The site on this target sets two chemical demands side by side. One part is an exposed stretch of β-strand, whose backbone groups can pair with a strand brought alongside. The other is a helix that offers leucine, isoleucine and alanine for greasy contact, interspersed with arginine and glutamate. A flexible loop rich in asparagine and glycine borders both. A binder must therefore satisfy backbone hydrogen bonds and bury nonpolar surface at once, without stranding charge. The target is a predicted acetyltransferase from Lachnospiraceae. Every structure and every binding effect described here is computed, not measured.

The target sequence: MELVRVQDSDYRKTYELYMSFPENENGYMNNVYGYSYEQFLEWIEKKRNWSLGKELPEGFVPDTTYVLVDEDIYVGVFNLRHCLNDFLREGAGHIGYCISKKYRGKGYATKGLELTITKARQMSFTE

The starting minibinder: RRDWVIELAFAFLEQFVRALGEDEDDEDGGAANIPVFVVDDDDGPSLEIELPISDGDSSFTFVFTVPLEGRSESELRELLADFARDVLRALRSQ

Here is the predicted structure of the unmutated complex.
Amino acid sequence: MELVRVQDSDYRKTYELYMSFPENENGYMNNVYGYSYEQFLEWIEKKRNWSLGKELPEGFVPDTTYVLVDEDIYVGVFNLRHCLNDFLREGAGHIGYCISKKYRGKGYATKGLELTITKARQMSFTE
Amino acid sequence: RRDWVIELAFAFLEQFVRALGEDEDDEDGGAANIPVFVVDDDDGPSLEIELPISDGDSSFTFVFTVPLEGRSESELRELLADFARDVLRALRSQ
């Protein structure tokens, strides 16, 4: 079981996963709700750039979006917003997640959060 | 400079999500947005955690905000534990 960045995933599988999510659930916002596949591919390139800190709009911080993959099954997504620099640190971490309804009740949210928090700790140590 | 505060906040949220998963119907634990902030204002830096929770027909946002000045790691850990107990108590009394 592993986290795979959305830009490194199978785009068709990831698109189908996102299309299975509601627009909103418990504060999780599906930012590609209602997208065509072509619009989704454009969003993927945006996420690639943002995860590298490139082409960020003013006031945005880098973030990375992961798919949780269990033996080639795409079960859910985890968003991690990166921290700000030391002198102007106002945002801490921010984690959002959504597990596909047909894979819920199997402990995926807890395991995915553990993996995502590990990524966040690694980013915090590199400042 | 406050990296251990951020790590403590994330470690706490992992524990809290685990506790929620044990006490809730598994079908409803599948999505959340969990912001953790260090907010810097005129009174100094503060830790802020927001937990939006849905419970059937109701929707709540639980907010924990505490000034960081003058607080040790162990004191902050205790305050976060108190917050977790308050949230769980509120959900169970529904």

In the starting model, the binder's first strand (A31 to V36) pairs with the target strand from A92 to I99, while its first helix lies against the target helix that contains L113 and A120. Each step below is applied to the running best, which at first is this starting design.

When E to K at position 22 and S to A at position 59 are introduced into the running best, binding to the target is predicted to be weakened. E22 lies on the binder's first helix and S59 in a loop, and neither touches the target before or after. Elsewhere, P35 loses its packing on the target's H94, while E48 gains a salt bridge with the target's R89. These contacts do not explain the decline. Neither substitution is kept.

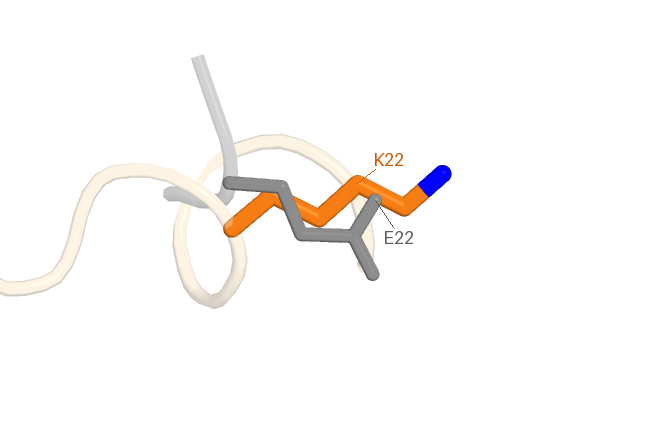
E22K, with the old side chain in gray and the new one in orange; target residues would be blue, but none is close enough to be drawn. Only one of the repeated predictions is pictured each time, with dashes for its possible hydrogen bonds; the text follows the consensus of the predictions, so the two can differ.

The binder is altered by E to Y at position 14 and G to Q at position 30. Its grip on the target is thereby loosened, according to the prediction. In the running best, E14 on the helix makes only slight contact with the target's I117, whereas G30, in the loop before the first strand, pairs backbone to backbone with I99. The altered complex has no reliably modelled arrangement, so its new contacts cannot be read. Glutamine's added bulk may crowd the loop, but the pair is not separated. Both changes are dropped.

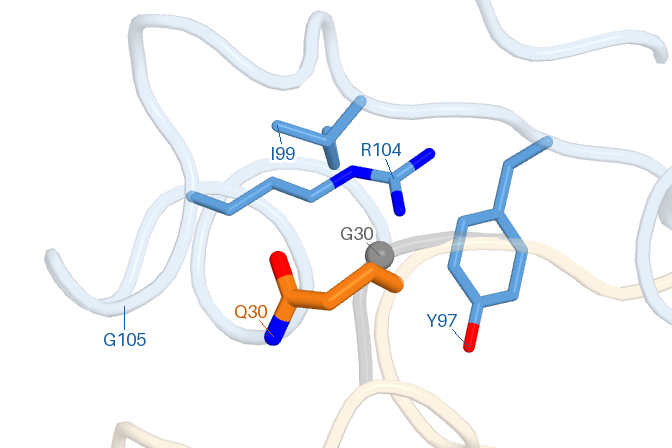
G30Q beside the target's Y97, I99, R104 and G105.

Next come G to A at position 21, P to D at position 35, D to G at position 41 and S to N at position 54; the altered binder is predicted to bind the target more tightly. On the first strand, P35 packs on the target's H94, and D35 hydrogen-bonds to it instead. In a loop, S54 offers a backbone hydrogen bond to N26. N54 keeps that bond, packs on N26, and adds side-chain hydrogen bonds to the backbone of N26 and G27. A21 only grazes T110, and position 41 touches nothing. The added polar contacts probably help, though no single substitution can claim the gain. All of them carry forward.

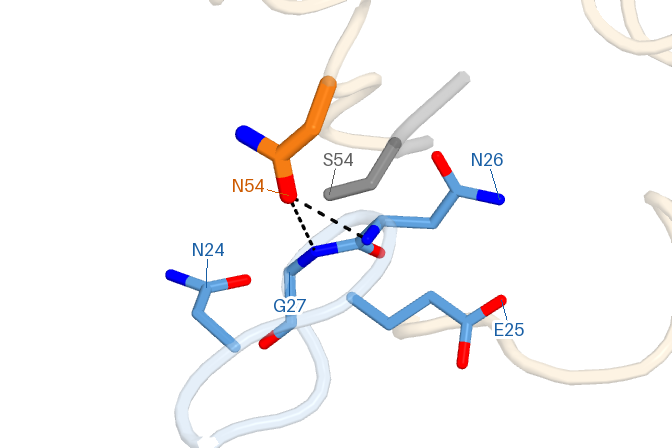
S54N near the target's N24, E25, N26 and G27, with the old binder laid onto the new pose.

With A to I at position 9, F to L at position 10, I to Q at position 34 and D to N at position 35, the overall complex seems far more loosely bound in the prediction. Before the change, F10 packs on the target's A120, R121 and S124, I34 pairs through its backbone with I95, and D35 hydrogen-bonds to H94; A9 has no steady contact. Afterwards the model gives no dependable placement. Polar Q34 may suit its surroundings less well than isoleucine, but with everything changed together the cause stays open. The running best is unchanged.

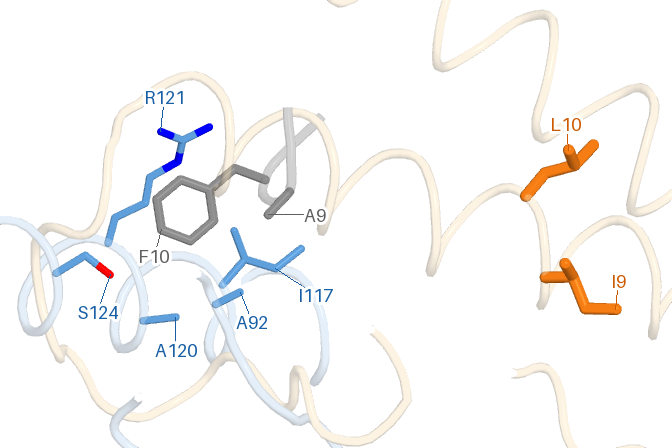
F10L and A9I near the target's A92, I117, A120, R121 and S124, with the variant laid onto the earlier design's pose.

When F to D at position 10 and L to W at position 20 are introduced into the running best, binding to the target is predicted to be greatly weakened. Both residues sit on the first helix. F10 lies against the target's A120, R121 and S124, while L20 makes light contact with Y97, A109, T110 and L113. No trustworthy pose remains to show what replaces them. Aspartate cannot supply the nonpolar surface of phenylalanine, a plausible part of the loss, but the larger W20 may contribute too. Neither is retained.

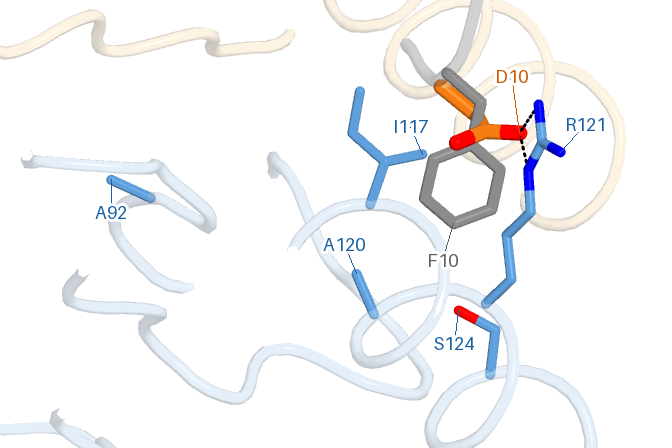
F10D near the target's A92, I117, A120, R121 and S124.

The binder is altered by L to N at position 20, G to Y at position 30, A to T at position 31 and A to F at position 32. Its predicted grip on the target is thereby loosened severely. The running best has L20 lightly against the target helix, G30 paired with I99, A31 packed on E25 and C98 with a backbone hydrogen bond to N26, and A32 both paired with and packed on Y97. The model cannot place the variant with confidence. Larger side chains at 30, 31 and 32 may not fit so close to the target strand, although the separate effects are unknown. The substitutions are set aside.

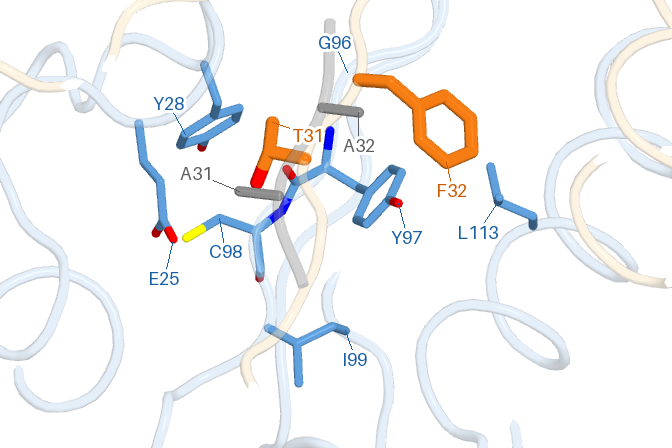
A31T and A32F near the target's E25, Y28, G96, Y97, C98, I99 and L113, with the variant laid onto the earlier design's pose.

As for F to Q at position 10, A to G at position 31, A to S at position 32 and V to F at position 38, the altered binder is predicted to bind the target much more loosely. The old contacts at 10, 31 and 32 are those already described; V38, at the far end of the strand, only brushes the target's L88. The new arrangement is too uncertain to interpret. Q10 trades a nonpolar ring for a polar chain, which may cost packing on A120, but the step cannot isolate this. The running best stands.

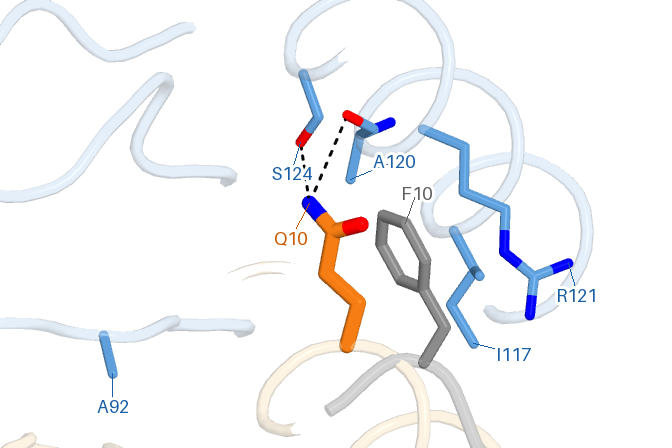
F10Q near the target's A92, I117, A120, R121 and S124.

With E to D at position 7, L to I at position 13, A to N at position 31 and A to I at position 32, the overall complex seems much more loosely bound by prediction. On the helix, E7 forms a salt bridge with the target's R121 and L13 packs on I95 and I117; the two alanines line the target strand around Y97 and C98. None of these contacts can be followed into the variant, whose pose is unreliable. Aspartate keeps the charge of E7 on a shorter chain and may reach R121 less well, yet it is only one candidate among several. None of the changes is adopted.

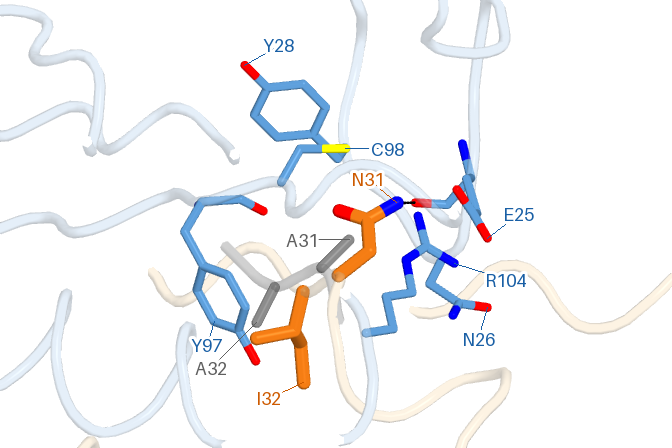
A31N and A32I near the target's E25, N26, Y28, Y97, C98 and R104.

When G to L at position 30 is introduced alone into the running best, binding to the target is predicted to be greatly weakened. G30 pairs backbone to backbone with the target's I99, and no dependable pose shows that pairing surviving. Here the effect belongs to one substitution. The likely reason is size: leucine brings a side chain to a spot where glycine has none. G30 is kept.

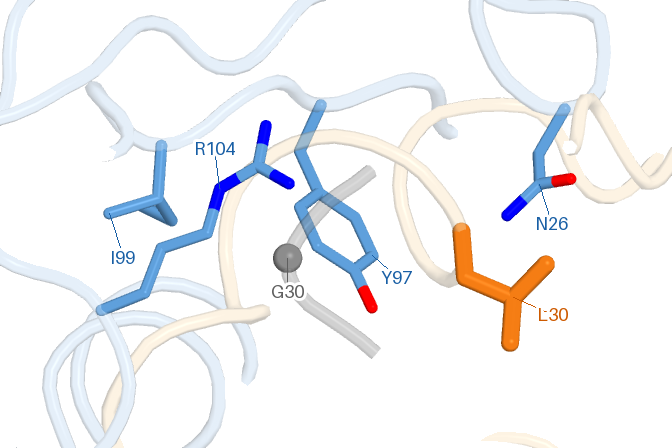
G30L near the target's N26, Y97, I99 and R104, with the variant laid onto the earlier design's pose.

The binder is altered by D to P at position 35 and N to S at position 54, which restores the starting residues at both positions. Its grip on the target is thereby loosened, the prediction indicates. P35 packs on the target's H94 but gives up the hydrogen bond made by D35. S54 only grazes N24 and N26, where N54 had hydrogen-bonded to N26 and G27. Losing these polar contacts plausibly explains the decline, though its division between the two positions is unknown. D35 and N54 remain.

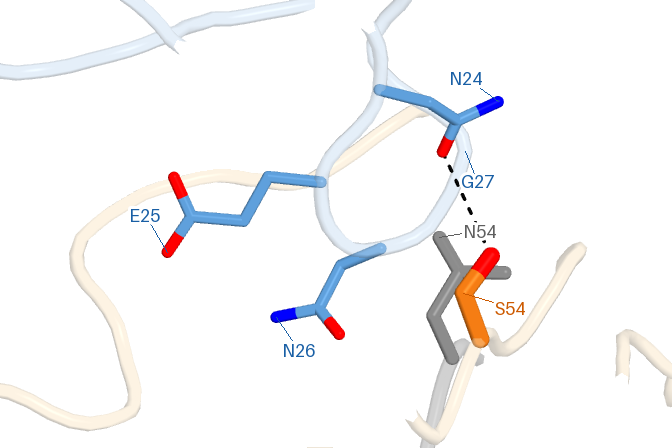
N54S near the target's N24, E25, N26 and G27.

Turning to E to N at position 14 and V to A at position 17, the altered binder is predicted to bind the target about as well as the running best. E14 has a salt bridge with the target's R121, which uncharged N14 replaces with faint contact to I117 and R121. V17 packs on L113 and E114; the smaller A17 keeps only L113 and gains a backbone hydrogen bond to T110. V36 also gains backbone pairing with A92, which may offset the losses. The running best keeps E14 and V17.

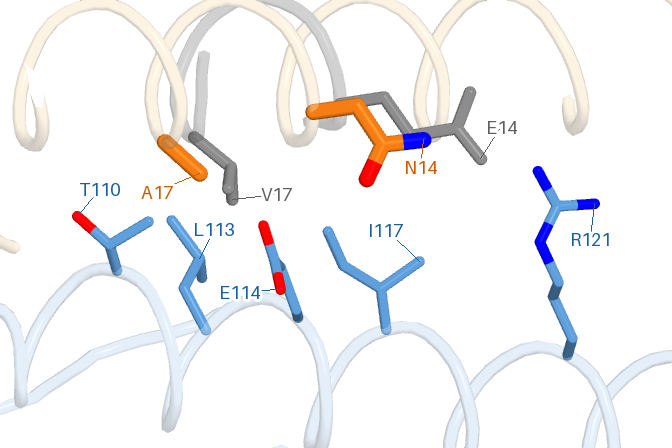
V17A and E14N near the target's T110, L113, E114, I117 and R121.

With V to I at position 17 and D to N at position 26, the overall complex seems about as tightly bound in the prediction. I17 keeps the packing of V17 on the target's L113 and E114 and extends it to I117, as its larger side chain would allow. In the loop, residue 26 makes the same slight contact with G105 as aspartate or asparagine. The extra packing does not translate into a clear predicted gain, and neither change is carried forward.

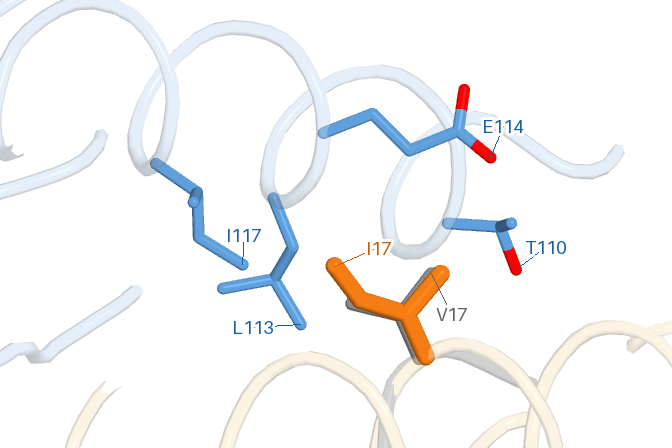
V17I near the target's T110, L113, E114 and I117.

When L to F at position 13 is introduced into the running best, binding to the target is predicted to be improved. L13 packs on the target's I95 and I117 from the helix; F13 keeps both and also covers G93 and H94. V5 and A9 now pack on A92, and E14 on I117, while P52 loses its packing on G27. The larger aromatic side chain probably gains by covering more of the surface between strand and helix. As the only substitution, it earns the credit, and F13 joins the running best.

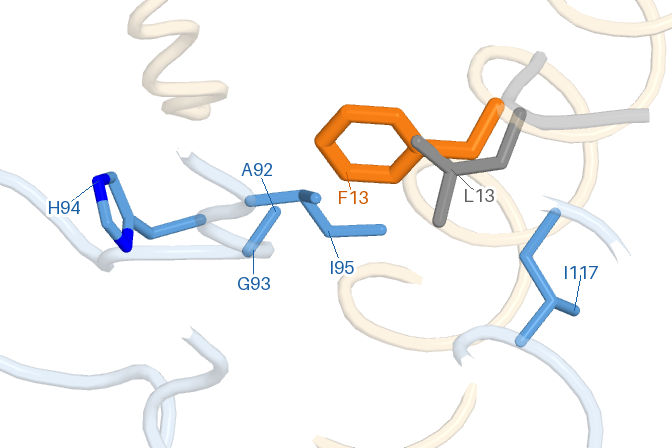
L13F near the target's A92, G93, H94, I95 and I117.

The binder is altered by S to A at position 59. Its grip on the target is thereby kept much as it was, by prediction. Neither side chain touches the target, which fits the small effect; the one new contact is F37 packing on L84. In the first step the same substitution accompanied E22K, so the decline there more likely traces to K22, although the background has since changed. S59 stays.

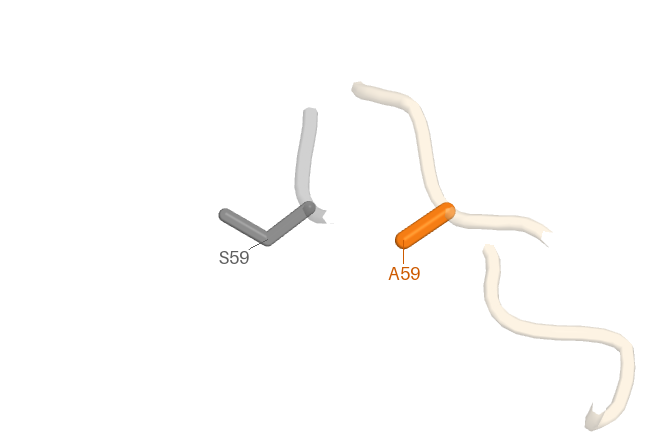
S59A, with the old binder laid onto the new pose and no target residue close enough to be drawn.

Regarding G to V at position 29 and N to G at position 54, the altered binder is predicted to bind the target more tightly. V29 retains the backbone hydrogen bond that G29 makes to the target's Y97. In the latest running best N54 packs on N24; G54 gives that up and hydrogen-bonds to N26 through its backbone. N33 also pairs with N26, and P52 regains G27, while V5 loses A92. Without a side chain, G54 may let the backbone approach N26 more easily, but the gain belongs to the pair. Both are carried forward.

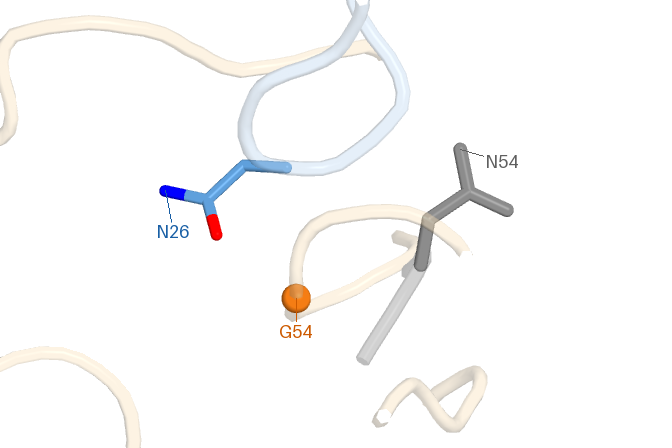
N54G beside the target's N26, with the old binder laid onto the new pose.

With F to L at position 10 and V to L at position 17, the overall complex seems more tightly bound, again by prediction. L10 gives up A120 and S124 but still packs on the target's R121. L17 keeps the L113 and E114 contacts of V17 and adds T110 and I117. Elsewhere, R2 forms a salt bridge with E127, and V5 packs on A92 again. The longer leucine at 17 likely fills the greasy patch better, though the step does not separate it from L10. Both enter the running best.

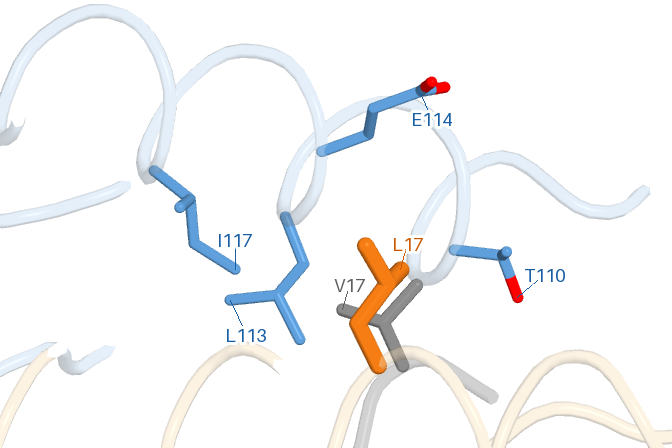
V17L near the target's T110, L113, E114 and I117.

This is the overall best design, predicted to bind far better than the starting one, with a confidently modelled interface. It carries F10L, L13F, V17L, G21A, G29V, P35D, D41G and S54G.

The final sequence: RRDWVIELALAFFEQFLRALAEDEDDEDVGAANIDVFVVDGDDGPSLEIELPIGDGDSSFTFVFTVPLEGRSESELRELLADFARDVLRALRSQ

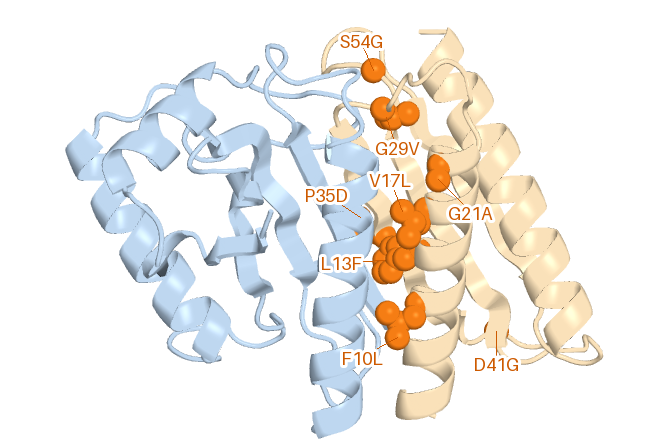
The whole final complex, with the target in pale blue, the binder in pale orange, and the side chains that differ from the start as orange spheres.

The predictions favor a binder that treats this target as a strand edge and a greasy helix together. Along the strand, A32, I34 and V36 pair through their backbones with the target's Y97, I95 and A92 to G93, and G30 pairs with I99. Position 30 should stay glycine: leucine alone is heavily penalized, and glutamine and tyrosine appear only in losing combinations. Alanine is the safest choice at 31 and 32, since every replacement tried there accompanies a large loss, though never alone.

On the helix, position 13 wants a large aromatic side chain, the clearest single gain. Position 17 favors leucine to cover L113 and I117; alanine and isoleucine bring no clear change in their pairs. Position 10 accepts leucine in the best design, while aspartate and glutamine occur only in strongly losing sets. Acids at 7 and 14 can meet the target's R121, but losing E14 alongside V17A costs little.

At 35, aspartate suits H94 and, in the final model, also forms a salt bridge with R81; returning to proline coincides with a loss. At 54, what matters most seems to be backbone contact with N26, which glycine provides. What to avoid is bulk at position 30, polar replacements for the helix's greasy residues, and, more tentatively, a positive charge at 22, whose apparent cost the contacts do not explain.